# Side-chain swaps in a minibinder against ribonuclease P protein

The target is the ribonuclease P protein component from Nitrosomonadales.

Target sequence: MGSEPNKVATLPRSFRLSRQQGFTRILQVKARTNSWFAVHTKANVSGHARLGISVSKRVLPAATQRNKVKRLIRECFRRNARCGLTNDVVIRLRKPLVDKKDIAIARVALNESLISVLATK

Starting binder sequence: QLSDEEKIERGEDFLQGIVDAADDPDDDGDSARIRRIFREFKRRLPTESPADLAAFLERHFGVPFDPEIREFFALAVERWRAAQ

Predicted starting complex, target first:
Amino acid sequence: MGSEPNKVATLPRSFRLSRQQGFTRILQVKARTNSWFAVHTKANVSGHARLGISVSKRVLPAATQRNKVKRLIRECFRRNARCGLTNDVVIRLRKPLVDKKDIAIARVALNESLISVLATK
Amino acid sequence: QLSDEEKIERGEDFLQGIVDAADDPDDDGDSARIRRIFREFKRRLPTESPADLAAFLERHFGVPFDPEIREFFALAVERWRAAQ
Repeated sequence: MGSEPNKVATLPRSFRLSRQQGFTRILQVKARTNSWFAVHTKANVSGHARLGISVSKRVLPAATQRNKVKRLIRECFRRNARCGLTNDVVIRLRKPLVDKKDIAIARVALNESLISVLATK
Repeated sequence: QLSDEEKIERGEDFLQGIVDAADDPDDDGDSARIRRIFREFKRRLPTESPADLAAFLERHFGVPFDPEIREFFALAVERWRAAQ
């Protein structure tokens, strides 16, 4: 266990979508929604994917739980960015996600949503 | 083609996204200015007209609302207030 989770999970700045540049514009697009996540996407001209995350205190009051979900989101995003995702993406947590079984299921559902954005059809 | 219920759901999703962004205290990507804008929006949300709220967001973020989103947003604001 050599590194802190935040160091390993941190995205380079070029892959971060600022609230100024992204949230209002991207939120206007209809989300792909599952039980836990809303995933808004829009094509960009930058040629690489950018990620905005929203995990509010309303949905998860405890900061440690919020950070855990943010790490999950970043990991799913990084994997899909390596596989060719080039969209701007905003991912919002819609309901509490705490239990280990739910986290495992939510990870699969989020990855499937991002894969569908990658699909050429 | 969108039903009235679908329009409200789209507007509520958009509005909730804005409000949740204001309520995410650990986001590393925001400047102090941006956090103040979201906080001010949340403070205005209970009382200002939907048109004034939309104009506030457009002015501060420089991104116009699509006409359909403006309609959906207005419906959602009115629903949100009725639930308070």

All complexes were modeled, and every binding outcome is a prediction drawn from those models rather than a measurement.

## D28→E + I69→F

Adopting D28→E + I69→F was predicted to hold the target more tightly than the starting design did. In the binder's fourth helix, F69 lay against target Q28 as isoleucine had, perhaps offering it a broader surface. Loop position 28 made no lasting contact with either acid, while binder R33 gained a hydrogen bond to target Q20. Neither swap could be credited alone, and both entered the current lead.

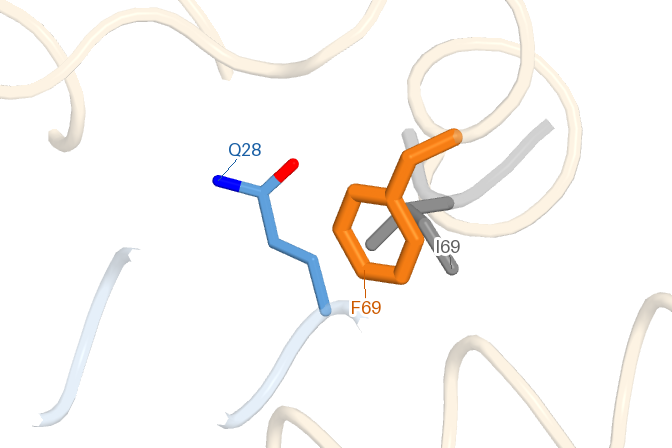
I69→F beside target Q28, with the old side chain gray, the new one orange and target residues blue. Here and below, any dashes link polar atoms that lie close in one sampled model; the text goes by what most predictions agree on, which may be fewer bonds.

## D13→N + I34→M

There was reason to expect that D13→N + I34→M made binding stronger. In the first helix, neutral N13 gave up aspartate's salt bridge to target R92. In the second, M34 rested against target R19 as isoleucine had. Flexible methionine may have fitted the arginine better, but the contacts did not explain the gain. This variant became the current lead, now carrying four swaps.

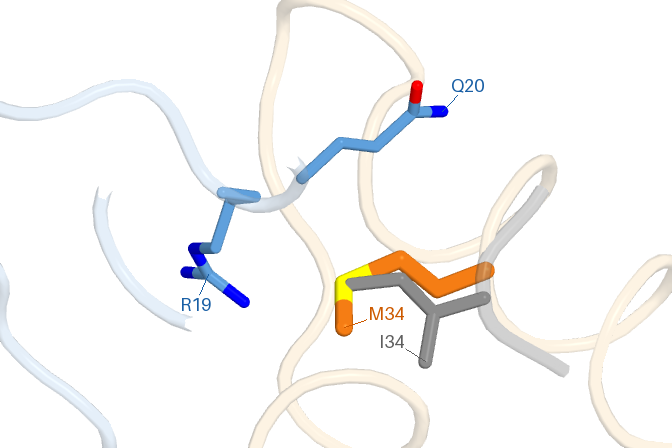
I34→M with target R19 and Q20.

## L2→M + F38→Y

On a quick pass, L2→M + F38→Y seemed to hurt predicted binding. Neither position, one near the binder's N-terminus and one in its second helix, touched the target consistently before or after. The contacts left the loss unexplained, and the current lead stayed.

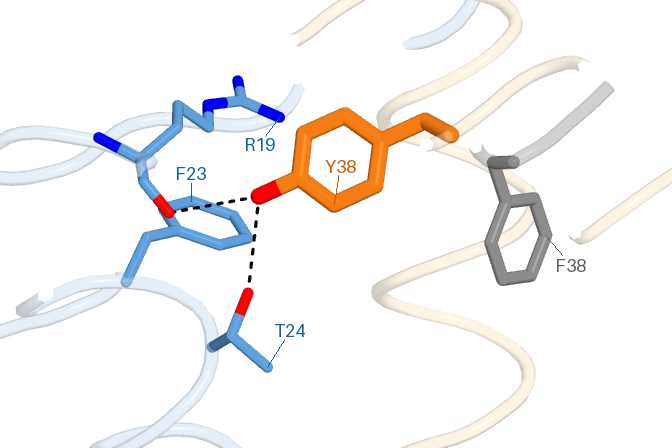
F38→Y, with the old binder overlaid on the new pose, near target R19, F23 and T24.

## M34→D + V63→S

For M34→D + V63→S, the computed call was much weaker binding than the current lead. Binder loop residue V63 had nestled against target Q21, T24 and R25, and the smaller, polar serine lost them all. D34 left target R19 for Q20, forming no salt bridge despite its charge. Removing nonpolar surface at both sites was a plausible cause, and the pair was dropped.

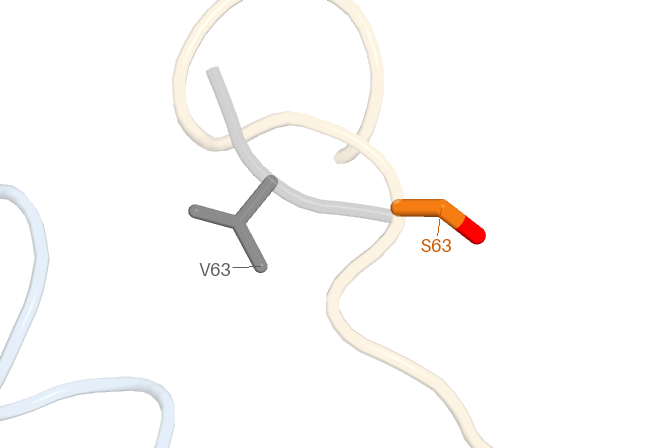
V63→S, with the old binder overlaid on the new pose and no target residue close enough to draw.

## F14→L + F65→V

The F14→L + F65→V change seemed to hurt predicted binding badly. In the first helix, L14 still reached target T24, L27 and Q28, while loop residue V65 lost phenylalanine's faint contact with T24 and Q28. The binder settled differently, and its I18 left target L27. The smaller side chains may have underfilled this patch, and neither was kept.

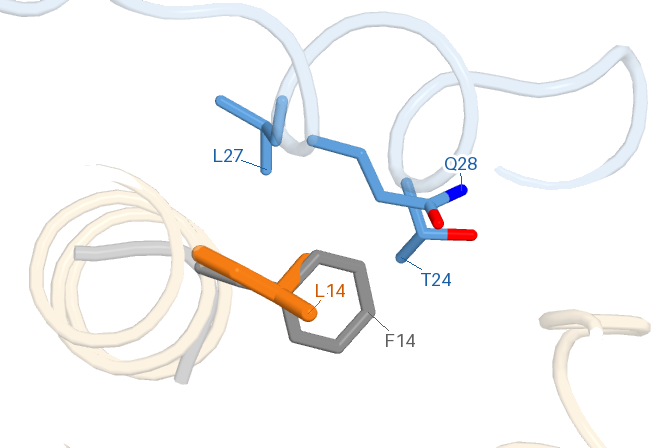
F14→L against target T24, L27 and Q28.

## P25→Q + R33→T

With P25→Q + R33→T adopted, the target was expected to be held far more weakly. Binder P25 had leaned on target K57, which glutamine only grazed, and the short T33 lost arginine's contact with target Q20. Proline may also have braced the loop after the first helix. The current lead stood.

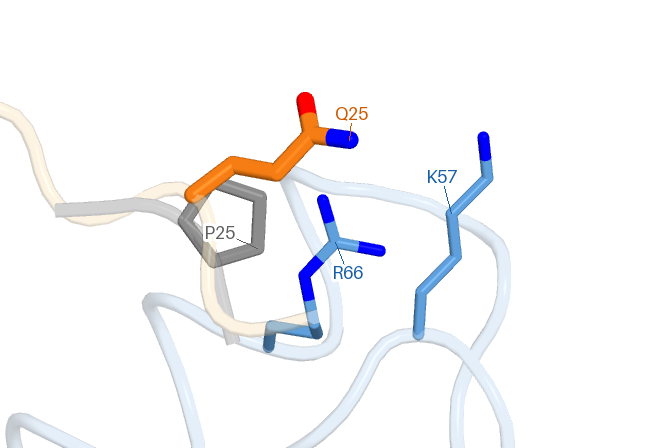
P25→Q near target K57 and R66.

## I18→P + D30→T

The models gave reason to expect that I18→P + D30→T made binding far weaker. Binder I18 had touched target L27, and binder D30 had touched target R19. The variant could not be placed reliably, so its contacts were unknown. Proline lacks the backbone hydrogen a helix needs and may have disrupted the first helix, though T30 could also have contributed. Both were discarded.

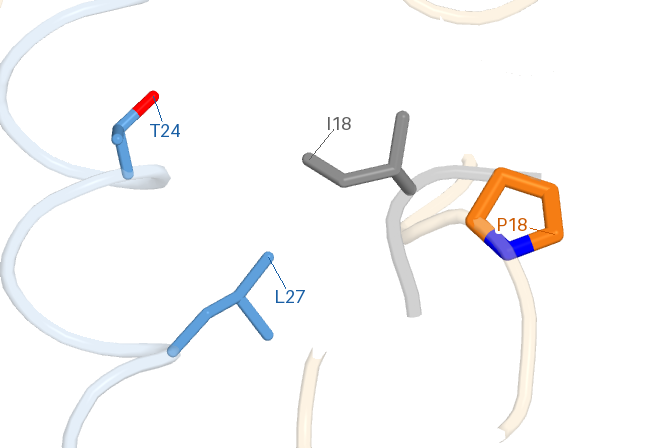
I18→P with target T24 and L27.

## F61→Y + F69→M

A first look at F61→Y + F69→M suggested a large loss in predicted binding. In the third helix, Y61 kept target T24 but lost Q20, while M69 still met target Q28. The added hydroxyl may have fitted poorly, or methionine may have been a poor substitute for a flat ring. The current lead kept both phenylalanines.

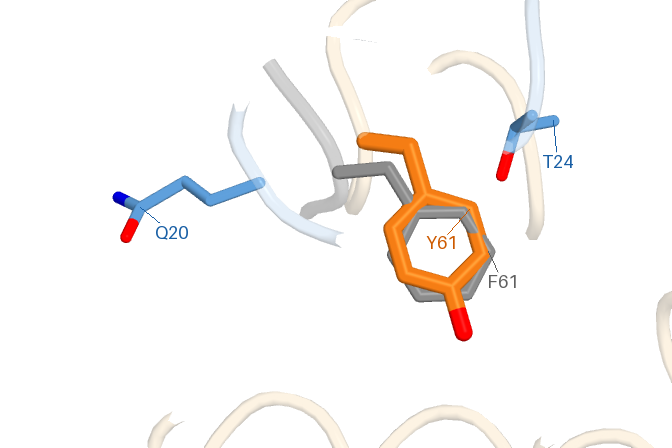
F61→Y with target Q20 and T24.

## V63→A + P64→E

The call on V63→A + P64→E was weaker predicted binding. Alanine lost valine's hold on target Q21, T24 and R25. E64 kept the backbone hydrogen bond to target Q28 and added contacts with target G22 and R25, but the binder moved. Those additions apparently did not offset what was lost, and the variant was set aside.

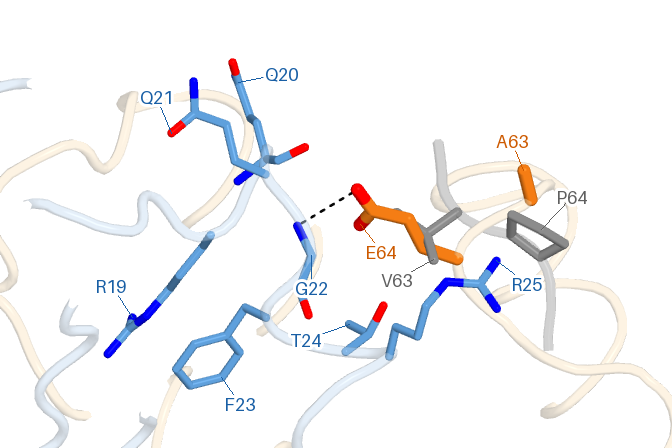
V63→A + P64→E along the target stretch from R19 to R25.

## D26→E + V63→P

The D26→E + V63→P change seemed to hurt binding in the models. The longer loop residue E26 formed a salt bridge with target R66, but P63 only brushed target R25. As with serine and alanine, losing valine's contacts was a likely cost. The current lead remained.

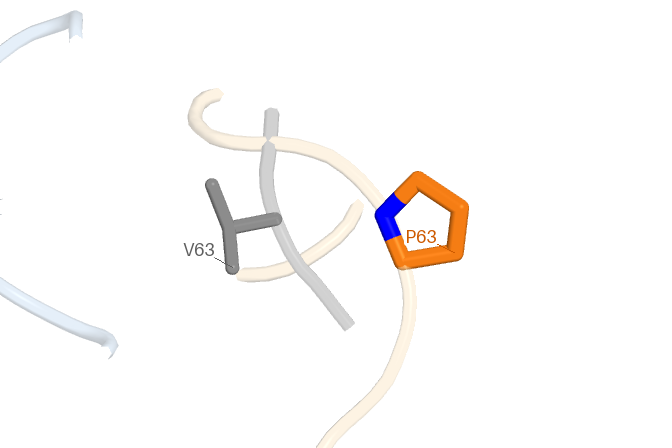
V63→P, with the old binder overlaid on the new pose and no target residue within drawing range.

## D24→M + D30→Y

Were D24→M + D30→Y adopted, the predicted grip on the target would be far weaker. Binder loop residue D24 had formed salt bridges with target R19 and K70 and a hydrogen bond to the target's V55 backbone. Uncharged M24 met only target S54, while Y30 left target R19 for F23 and the I53 backbone as the binder repositioned. This basic site appeared to need an acid, and both aspartates stayed.

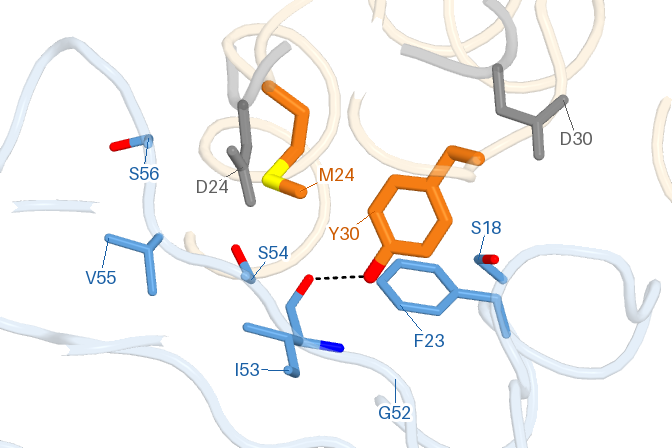
D24→M + D30→Y near target F23 and the stretch from G52 to S56.

## D24→P + D26→E

There were grounds to expect that D24→P + D26→E made binding weaker. P24 only skimmed target R19 and K57, without aspartate's salt bridges or hydrogen bonds. This time E26 found no stable partner. The result again pointed to a need for the carboxylate at binder position 24, and neither swap was retained.

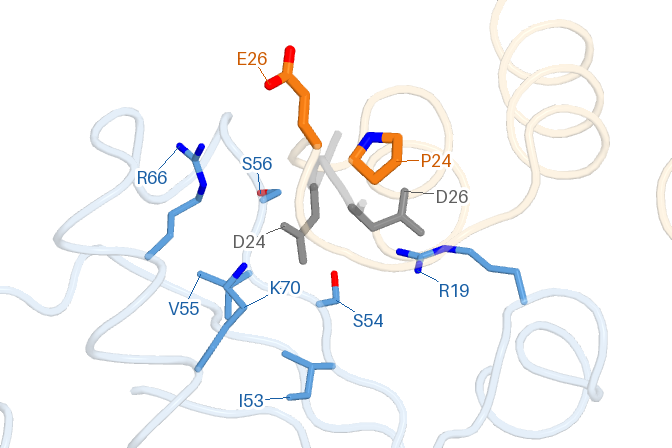
D24→P + D26→E with target R19, V55, K70 and their neighbors.

## P25→Y + F61→L

At a glance, P25→Y + F61→L seemed to hurt predicted binding severely. Y25 touched target F23 in place of K57, and L61, like tyrosine before it, kept target T24 but lost Q20. Binder A21 also lost its backbone hydrogen bond to target R19. A loosened loop or a poorer fit at position 61 could have been responsible. The current lead was unchanged.

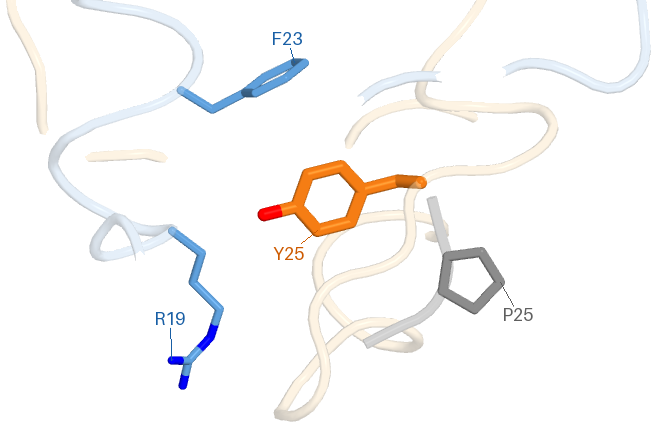
P25→Y, with the old binder overlaid on the new pose, near target R19 and F23.

## E28→M + D66→L

For E28→M + D66→L, binding was computed to be weaker. In the current lead, these two loop acids formed salt bridges, E28 with target R16 and D66 with target K42. M28 lay against target R16 and I53, and L66 kept the backbone hydrogen bond to target Q28, but both bridges vanished. Nonpolar contact seemed a poor trade for charge pairing, and the acids were kept.

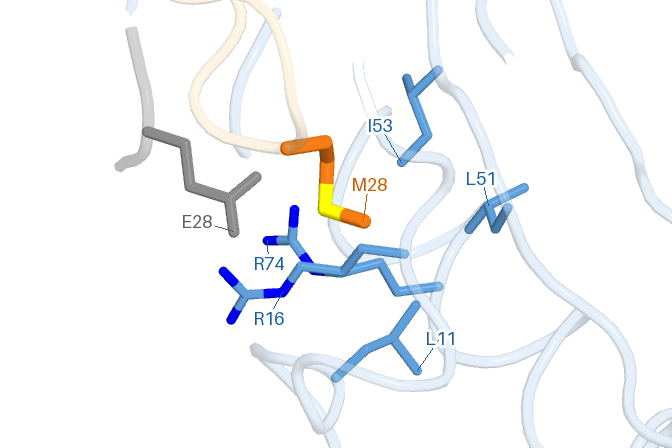
E28→M, with the old binder overlaid on the new pose, near target R16, I53 and R74.

## F14→H + F69→L

The F14→H + F69→L change seemed to do great harm to modeled binding. The smaller, more polar H14 kept target L27 and Q28 but lost T24, and L69 still touched Q28. Binder I18 came away from target L27, as it had alongside L14, suggesting that F14 helped seat the first helix. The pair was not carried forward.

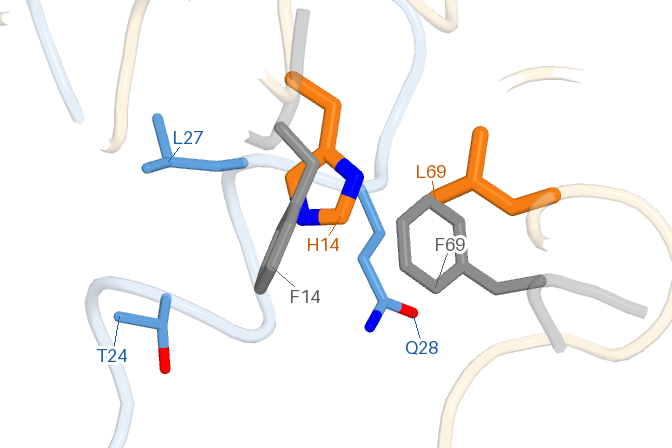
F14→H + F69→L around target T24, L27 and Q28.

## P64→L + F69→Y

Taking up P64→L + F69→Y was expected to leave the target far more weakly held. L64 lost the backbone hydrogen bond to target Q28, while Y69 still lay against that residue, and the binder sat differently. A changed loop shape or a poorly accommodated hydroxyl might have been the cause. The current lead held.

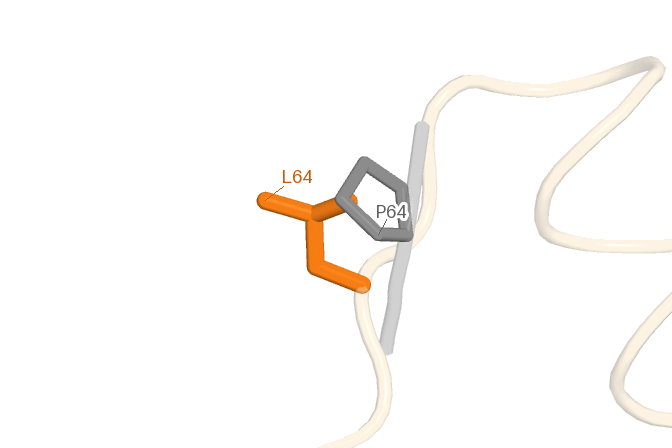
P64→L, with the old binder overlaid on the new pose and no target residue near enough to show.

## D20→E + F69→E

There was reason to expect that D20→E + F69→E made binding much weaker. In the first helix, D20 had touched target S56 and formed salt bridges with target R58 and R92, and the longer glutamate kept neither bridge. E69 moved from target Q28 to the nonpolar L27, an unsuitable partner for a charge. The binder shifted and its F14 lost target T24 and Q28. Both swaps were dropped.

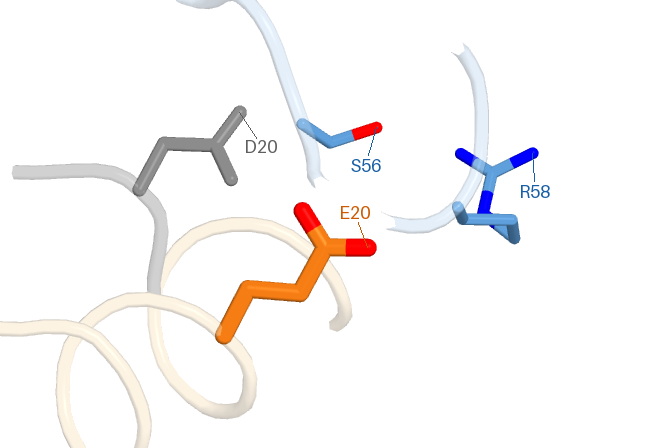
D20→E with target S56 and R58.

## What the predictions favor for this target

The best design overall was the second variant, carrying D13→N + D28→E + I34→M + I69→F. Its interface was modeled with confidence, and it was predicted to bind far better than the start.

Final binder sequence: QLSDEEKIERGENFLQGIVDAADDPDDEGDSARMRRIFREFKRRLPTESPADLAAFLERHFGVPFDPEFREFFALAVERWRAAQ

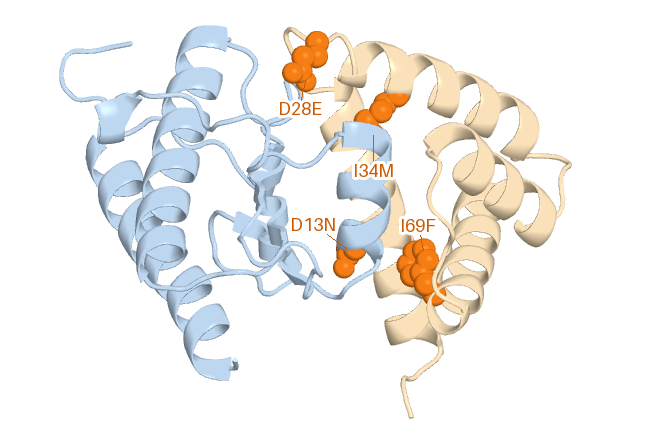
The whole final complex, with the target pale blue, the binder pale orange and side chains that differ from the start as orange spheres.

Because swaps came in pairs, these preferences were inferences. Along the target helix from Q20 to Q28, the predictions favored nonpolar binder side chains: phenylalanine at 14, 61 and 69, isoleucine at 18 and valine at 63. The backbone of binder P64 and D66 hydrogen-bonded to target Q28.

Facing the target's basic residues, the predictions favored well-placed acids: D24 for R19 and K70, D20 for R58 and R92, E28 for R16 and D66 for K42. Binder D23 and P25 held the target loop around K57, while D30 and M34 flanked target R19 and R33 met target Q20. Not every charge pair was needed, since the variant with N13 improved without aspartate's bridge.

The models argued against shrinking the phenylalanines or making them more polar, replacing V63, P25 or P64, removing the loop acids, lengthening D20 and putting proline in the first helix. New contacts were no guarantee either, as many variants gained some and were still predicted to bind more weakly.